User: The target is lipid A deacylase from an unclassified Variovorax.
Target sequence: MRSRSLLRLLAASTVLLGSLPHAGAQERFAPSSVFVQGGSASGTRSLTAGFAWDWDRRWALGPGELGGYFELSLSQWRYDSAAGNGKDHLTQLAFKPVFRWRLDGGASPWFFDAGVGLSLTSSHYETPAKRFSTRFNFGTHLGVGRNFGARGEHELALRVEHFSNGGIKHPNPGENFVQLRYSYRFR
Starting minibinder: DDEDDEDDEEFEEFMAKFDIAAFKLMVEFFPYMFDKEPTDEQVREFLRRAIRLLLALLRRYRRRR

A model of the two together, with the target as the first chain:
Amino acid sequence: MRSRSLLRLLAASTVLLGSLPHAGAQERFAPSSVFVQGGSASGTRSLTAGFAWDWDRRWALGPGELGGYFELSLSQWRYDSAAGNGKDHLTQLAFKPVFRWRLDGGASPWFFDAGVGLSLTSSHYETPAKRFSTRFNFGTHLGVGRNFGARGEHELALRVEHFSNGGIKHPNPGENFVQLRYSYRFR
Amino acid sequence: DDEDDEDDEEFEEFMAKFDIAAFKLMVEFFPYMFDKEPTDEQVREFLRRAIRLLLALLRRYRRRR
Repeated sequence: MRSRSLLRLLAASTVLLGSLPHAGAQERFAPSSVFVQGGSASGTRSLTAGFAWDWDRRWALGPGELGGYFELSLSQWRYDSAAGNGKDHLTQLAFKPVFRWRLDGGASPWFFDAGVGLSLTSSHYETPAKRFSTRFNFGTHLGVGRNFGARGEHELALRVEHFSNGGIKHPNPGENFVQLRYSYRFR
Repeated sequence: DDEDDEDDEEFEEFMAKFDIAAFKLMVEFFPYMFDKEPTDEQVREFLRRAIRLLLALLRRYRRRR
């Protein structure tokens, strides 16, 4: 019940924020896309929403084209409580620069992403199996995806992402997610 | 069992160093995404380092059972 309410609030907030810049905001502040994402790790599920701002720069790279974007996201993690039977939650804010490579000189709907950024959680992540010593953690991901629609406005991506504090403080076991992302491109 | 624990700790330490290395690489080339024009050699060097990180990750996963 609370997870459904949080999901609806998160989704509504994402839609409202994505709509405001499109409806009348200055183009320099408007995000390029909005996304929602679900993820899974051992004993942990995540739900994420956020915005992305495409970089203007592109580079020819082999048979494809390299570009990228910045993203800002908010996630909710739900996991088994370390104290016993039950669930805990945390909220994660993340900011990530991401490189994107597209096949066919950039014309392909298929792409590969790689990015690394910073995240901050509302509490220390702790499950029966592992404990993070920091609320700050890097997030490093690889992804593959495809755009759909008449102007490529729909996007699906499959991602793997690793979180850790880089060894700043121990224990630092890290956590690995497999994620599925849907994005809508405003432009 | 002791060897498995040591392999897990080594994998965790590798992944932590991988995260820092990837972040450092991203930060080093960040200005070239907006204001500066990188030389062709700078772009190639960035890509060599990124590919080496990816290959190191793939080799580490192959060794993990």

Reply: The structures and binding outcomes here are all predicted, not measured.

User: Does the F23I, M33Y, L54Q variant of the binder bind more tightly than the starting design?

Reply: No; predicted binding is far weaker. Binder F23 originally rests against target V116, L118 and F138, and binder M33 against target W55, W59 and F99, while binder L54 only grazes target L142. The variant cannot be placed reliably. Disturbing two hydrophobic patches is a plausible cause, but no single substitution can be blamed.

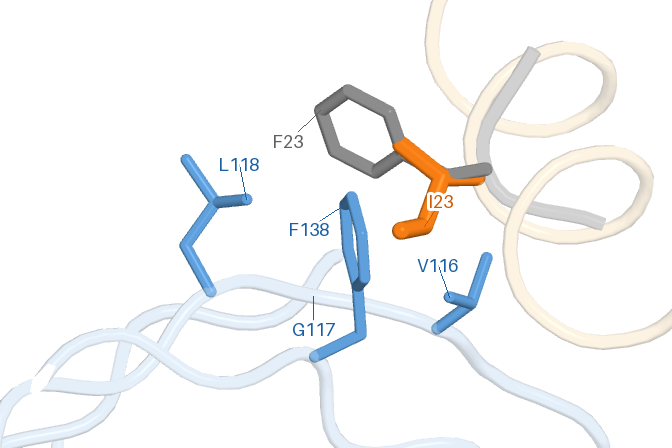
F23I is overlaid on the earlier pose, with the old side chain gray, the new one orange, and target V116, G117, L118 and F138 blue. Dashes in these pictures mark polar contacts in a single prediction; only those that persist from model to model count as bonds in the text.

User: If A16L, M33V and K36W were made, would binding suffer?

Reply: Yes, it is predicted to suffer badly. In the starting design, binder A16 sits against target G166, binder M33 meets target W55, W59 and F99, and binder loop residue K36 has a backbone hydrogen bond with target R57. No dependable pose emerges, and this round cannot separate the three effects.

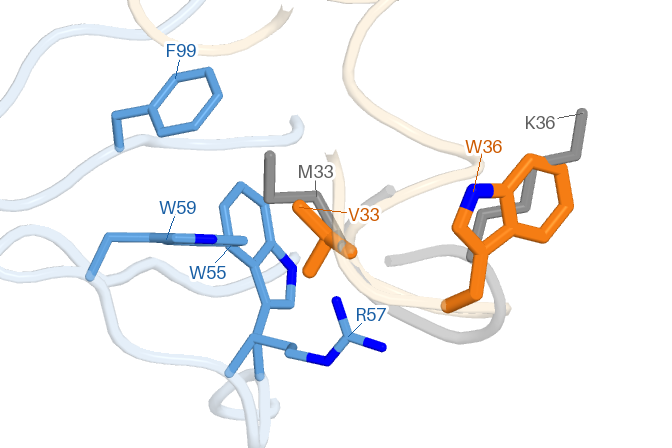
M33V and K36W are overlaid on the earlier pose beside target W55, R57, W59 and F99.

User: Determine whether binding rises after R65L.

Reply: No, predicted binding stays flat. Neither side chain at the binder's C-terminus keeps contact with the target. Binder F34 and D35 gain backbone hydrogen bonds with target R57, to no evident benefit.

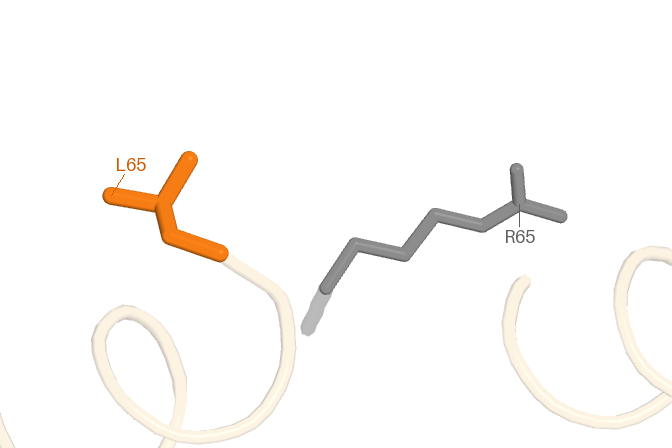
R65L is shown with no target residue close enough to draw.

User: Does A16L alone bind more tightly than the running best?

Reply: No; modelled binding is much weaker. Binder A16, in the first helix, lies against target G166, and with leucine there is no reliable pose. Glycine lets a helix approach closely, so there is probably room for a methyl group and little more. This substitution could by itself account for the second round's loss.

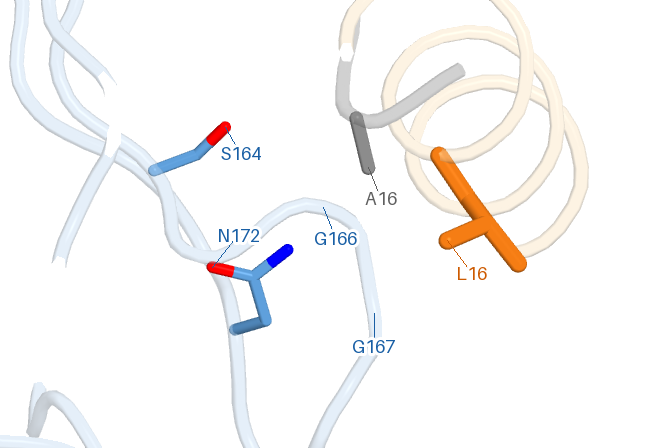
A16L is shown with target S164, G166, G167 and N172.

User: Would binding suffer with D35N?

Reply: No, it is expected to hold steady. Binder position 35, at the end of the first helix, makes no lasting target contact with or without its charge. The starting design remains the running best.

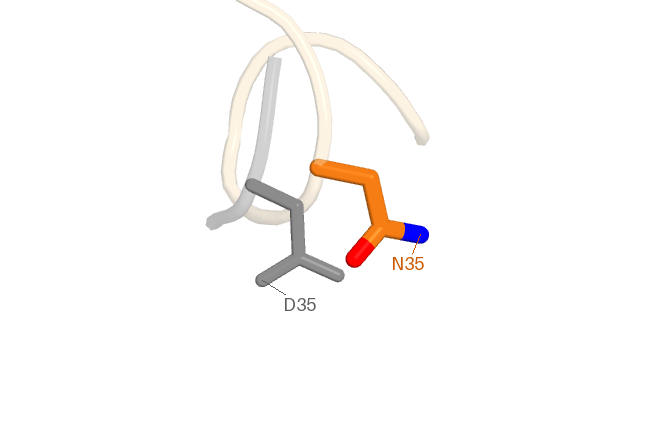
D35N appears without any target residue in drawing range.

User: Determine whether binding rises after F30L.

Reply: Yes, predicted binding rises, and F30L joins the running best. In the binder's first helix, F30 contacts only target F70, whereas leucine reaches target W55, F70 and P97. Binder Y32 also gains packing against target W59, and binder M33 against target R57. A branched side chain seems to fit this hydrophobic patch better than a flat ring.

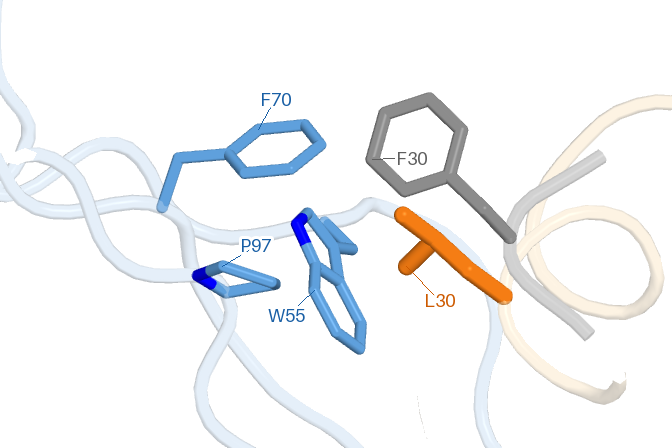
F30L is shown with target W55, F70 and P97.

User: Does the E12D, K24M, E37G variant bind more tightly than the running best?

Reply: No; computed binding is weaker, so none is kept. Binder position 12 still contacts target P173, and binder position 24 has no stable contact either way. In the binder's loop, E37 gives up a salt bridge with target R57, which glycine only brushes. Binder Y32 loses its contacts with target R57 and W59, and binder M33 its packing against R57. A looser hold around that arginine may explain the drop, though E37G is not isolated.

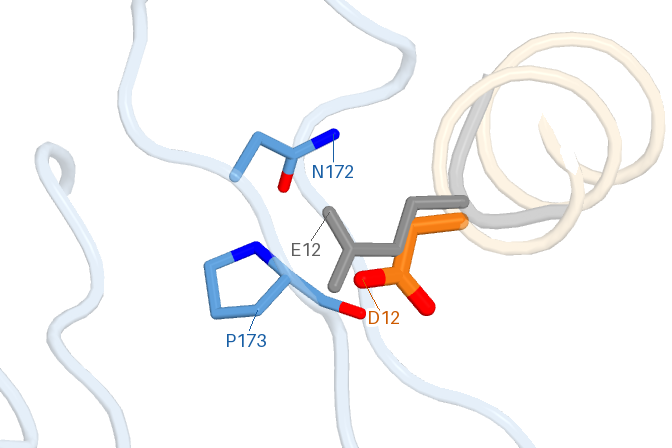
E12D is shown with target N172 and P173.

User: If only E12D were made, would binding suffer?

Reply: No, it is predicted to hold steady, and the running best is unchanged. Both acidic side chains rest against target P173 from the binder's first helix, and binder F29 gains contact with target W59. This points to the other substitutions for the previous loss.

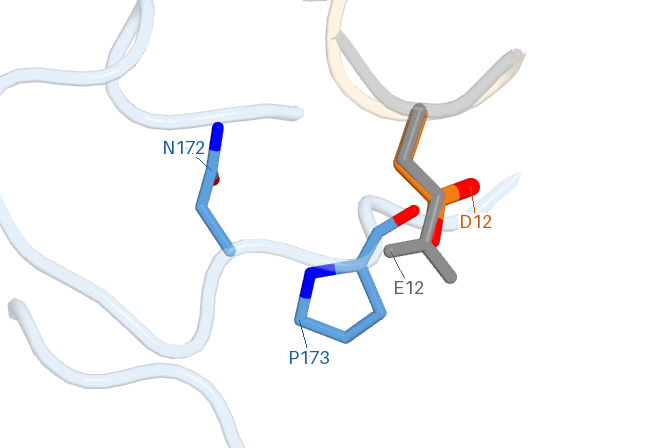
E12D appears beside target N172 and P173.

User: Determine whether binding rises after E12D, L25S and L53K together.

Reply: Yes, modelled binding rises, and all three are carried forward. Binder D12 keeps the contact with target P173, while binder positions 25 and 53, one on each helix, have no steady contact before or after. Binder F29 now nestles against target W55, W59 and F99, although binder I20, L30 and Y32 lose packing against target G166, W55 and W59, respectively. Since E12D alone looks neutral, making the two leucines polar may help the binder settle differently, but neither is tested separately.

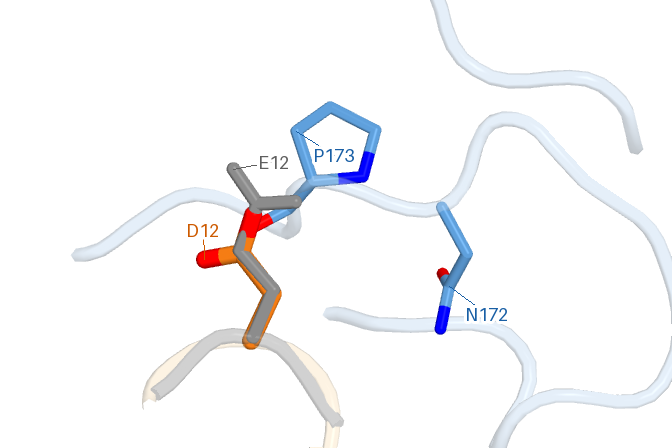
E12D is drawn next to target N172 and P173.

User: Does the F34A variant bind more tightly than the running best?

Reply: No, predicted binding is essentially unchanged, so F34 stays. This ring, late in the binder's first helix, leans on target F70, whereas alanine merely skims target R57. It may be dispensable because binder L30 also covers target F70.

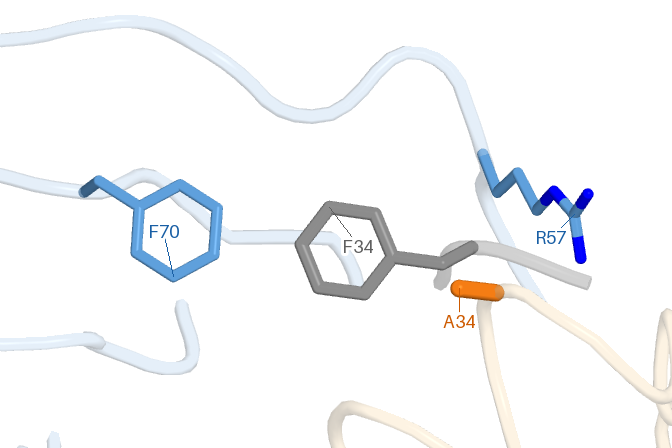
F34A is shown with target R57 and F70.

User: If F23K, F29M and L47V were made, would binding suffer?

Reply: Yes, it is predicted to suffer severely. Binder F23 covers target V116, G117, L118 and F138; lysine retains only F138 of these and hydrogen bonds to target S164. Binder position 29 loses target W55, W59 and F99, while binder V47, in the second helix, keeps target L61 and adds L66. The pose shifts, pulling binder D12, A16 and D19 off target P173, G166 and F138, respectively. Putting a charge on a greasy surface and removing aromatic packing are both plausible causes.

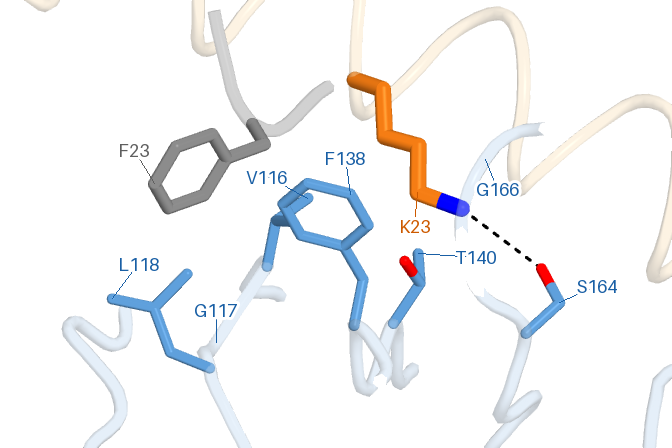
F23K is shown with target V116, G117, L118, F138, T140, S164 and G166.

User: Determine whether binding rises with A16L on the current running best.

Reply: No, computed binding falls sharply. Binder A16 still sits against target G166, and leucine again leaves no trustworthy pose. The substitutions adopted so far apparently make no extra room there.

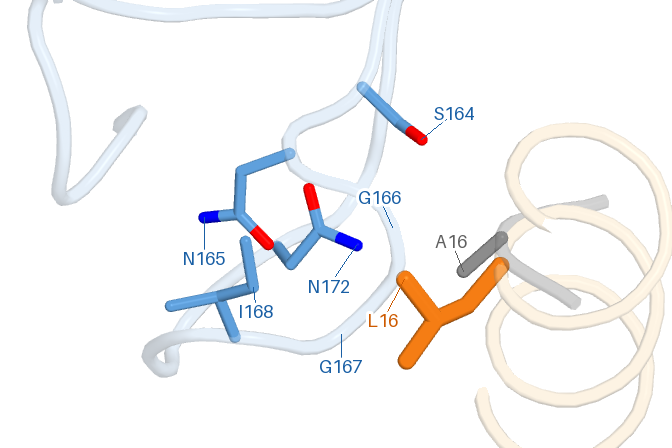
A16L is overlaid on the earlier pose near target S164, N165, G166, G167, I168 and N172.

User: Does the P31E variant bind more tightly than the running best?

Reply: Yes, it is predicted to bind more tightly and becomes the running best. Neither residue at binder position 31 holds a target contact. Nearby, binder L30 and M33 gain packing against target W55 and W59, respectively, and M33 leaves target F70. Proline lacks the backbone hydrogen needed for helical hydrogen bonding, so replacing it may let the first helix seat these neighbours better.

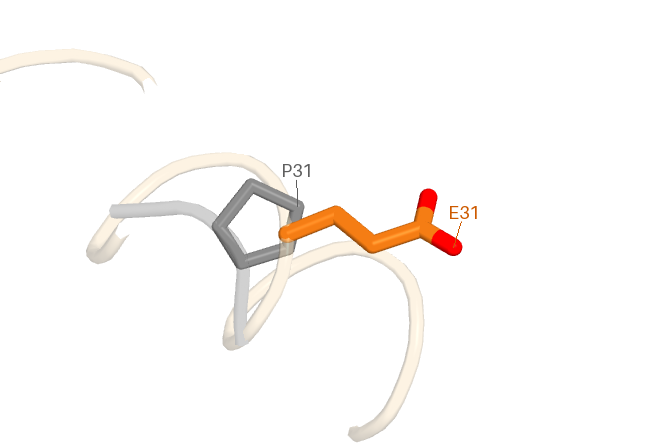
P31E is shown with no target residue near enough to draw.

User: Would binding suffer with K24M alone?

Reply: No, it is expected to hold steady, and K24 stays. This lysine in the binder's first helix has no stable partner, while methionine reaches target R8 and A12 without evident gain. That leaves E37G the likeliest cause of the seventh round's loss, although the surrounding design now differs.

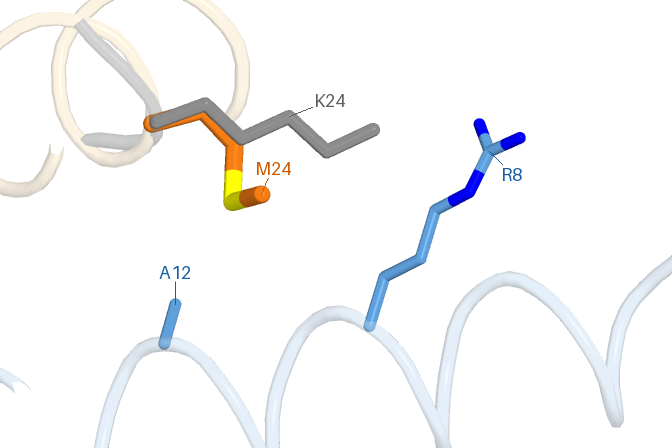
K24M is shown with target R8 and A12, the old binder overlaid on the new pose.

User: Determine whether binding rises after I20L.

Reply: No, predicted binding stays flat, and I20 is retained. Both isomers lie against target F138 from the binder's first helix, presumably offering similar hydrophobic surface.

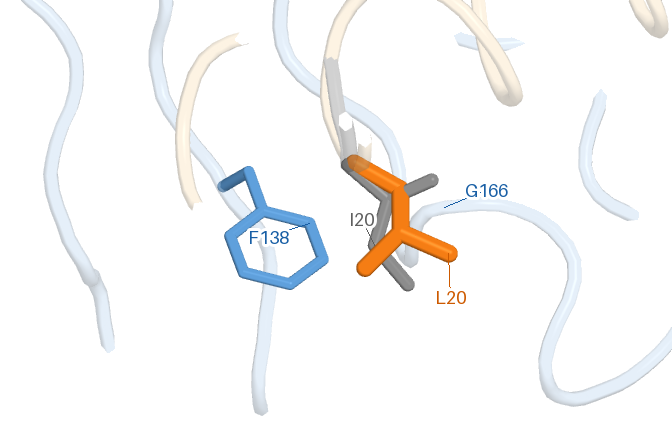
I20L is shown with target F138 and G166.

User: Which design is best overall, and what does this target want from a binder?

Reply: The best carries E12D, L25S, F30L, P31E and L53K, and is predicted to bind far better than the start, with a confidently modelled interface.
Its sequence: DDEDDEDDEEFDEFMAKFDIAAFKSMVEFLEYMFDKEPTDEQVREFLRRAIRKLLALLRRYRRRR

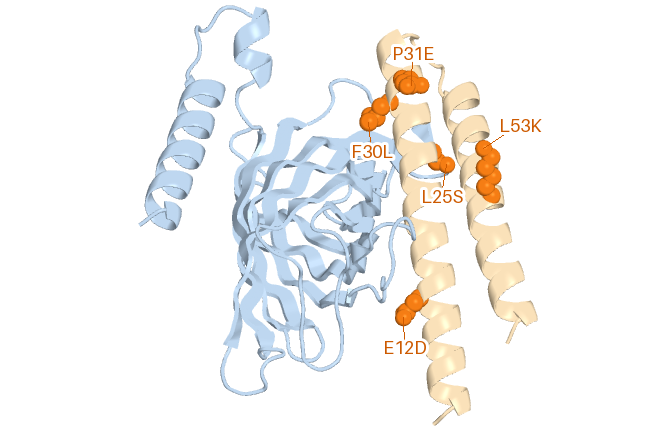
The whole final complex is shown with the target pale blue, the binder pale orange, and side chains that differ from the start as orange spheres.

The predictions favor a long helix laying a mostly hydrophobic face across the target's strands. Toward one end, they favor a small binder A16 against target G166, with binder D19 hydrogen bonding to target T140, H162 and S164, though that aspartate is never varied. Hydrophobic binder I20, A22, F23 and M26 cover the patch around target V116 and F138, and leucine serves equally at position 20.

Further along, they favor aromatic F29, leucine rather than phenylalanine at 30, and M33 on the binder, set against the target's aromatic cluster of W55, W59, F70 and F99. The binder's second helix adds D40, V43, R44 and L47 along target W59 to L61. Binder positions without direct contact matter too: glutamate is favored over proline at 31, as are polar residues at 25 and 53 when introduced together with D12.

The clearest thing to avoid is leucine-sized bulk at binder position 16. The predictions also caution against replacing binder F23, F29, M33 or E37, but that evidence comes only from combined substitutions.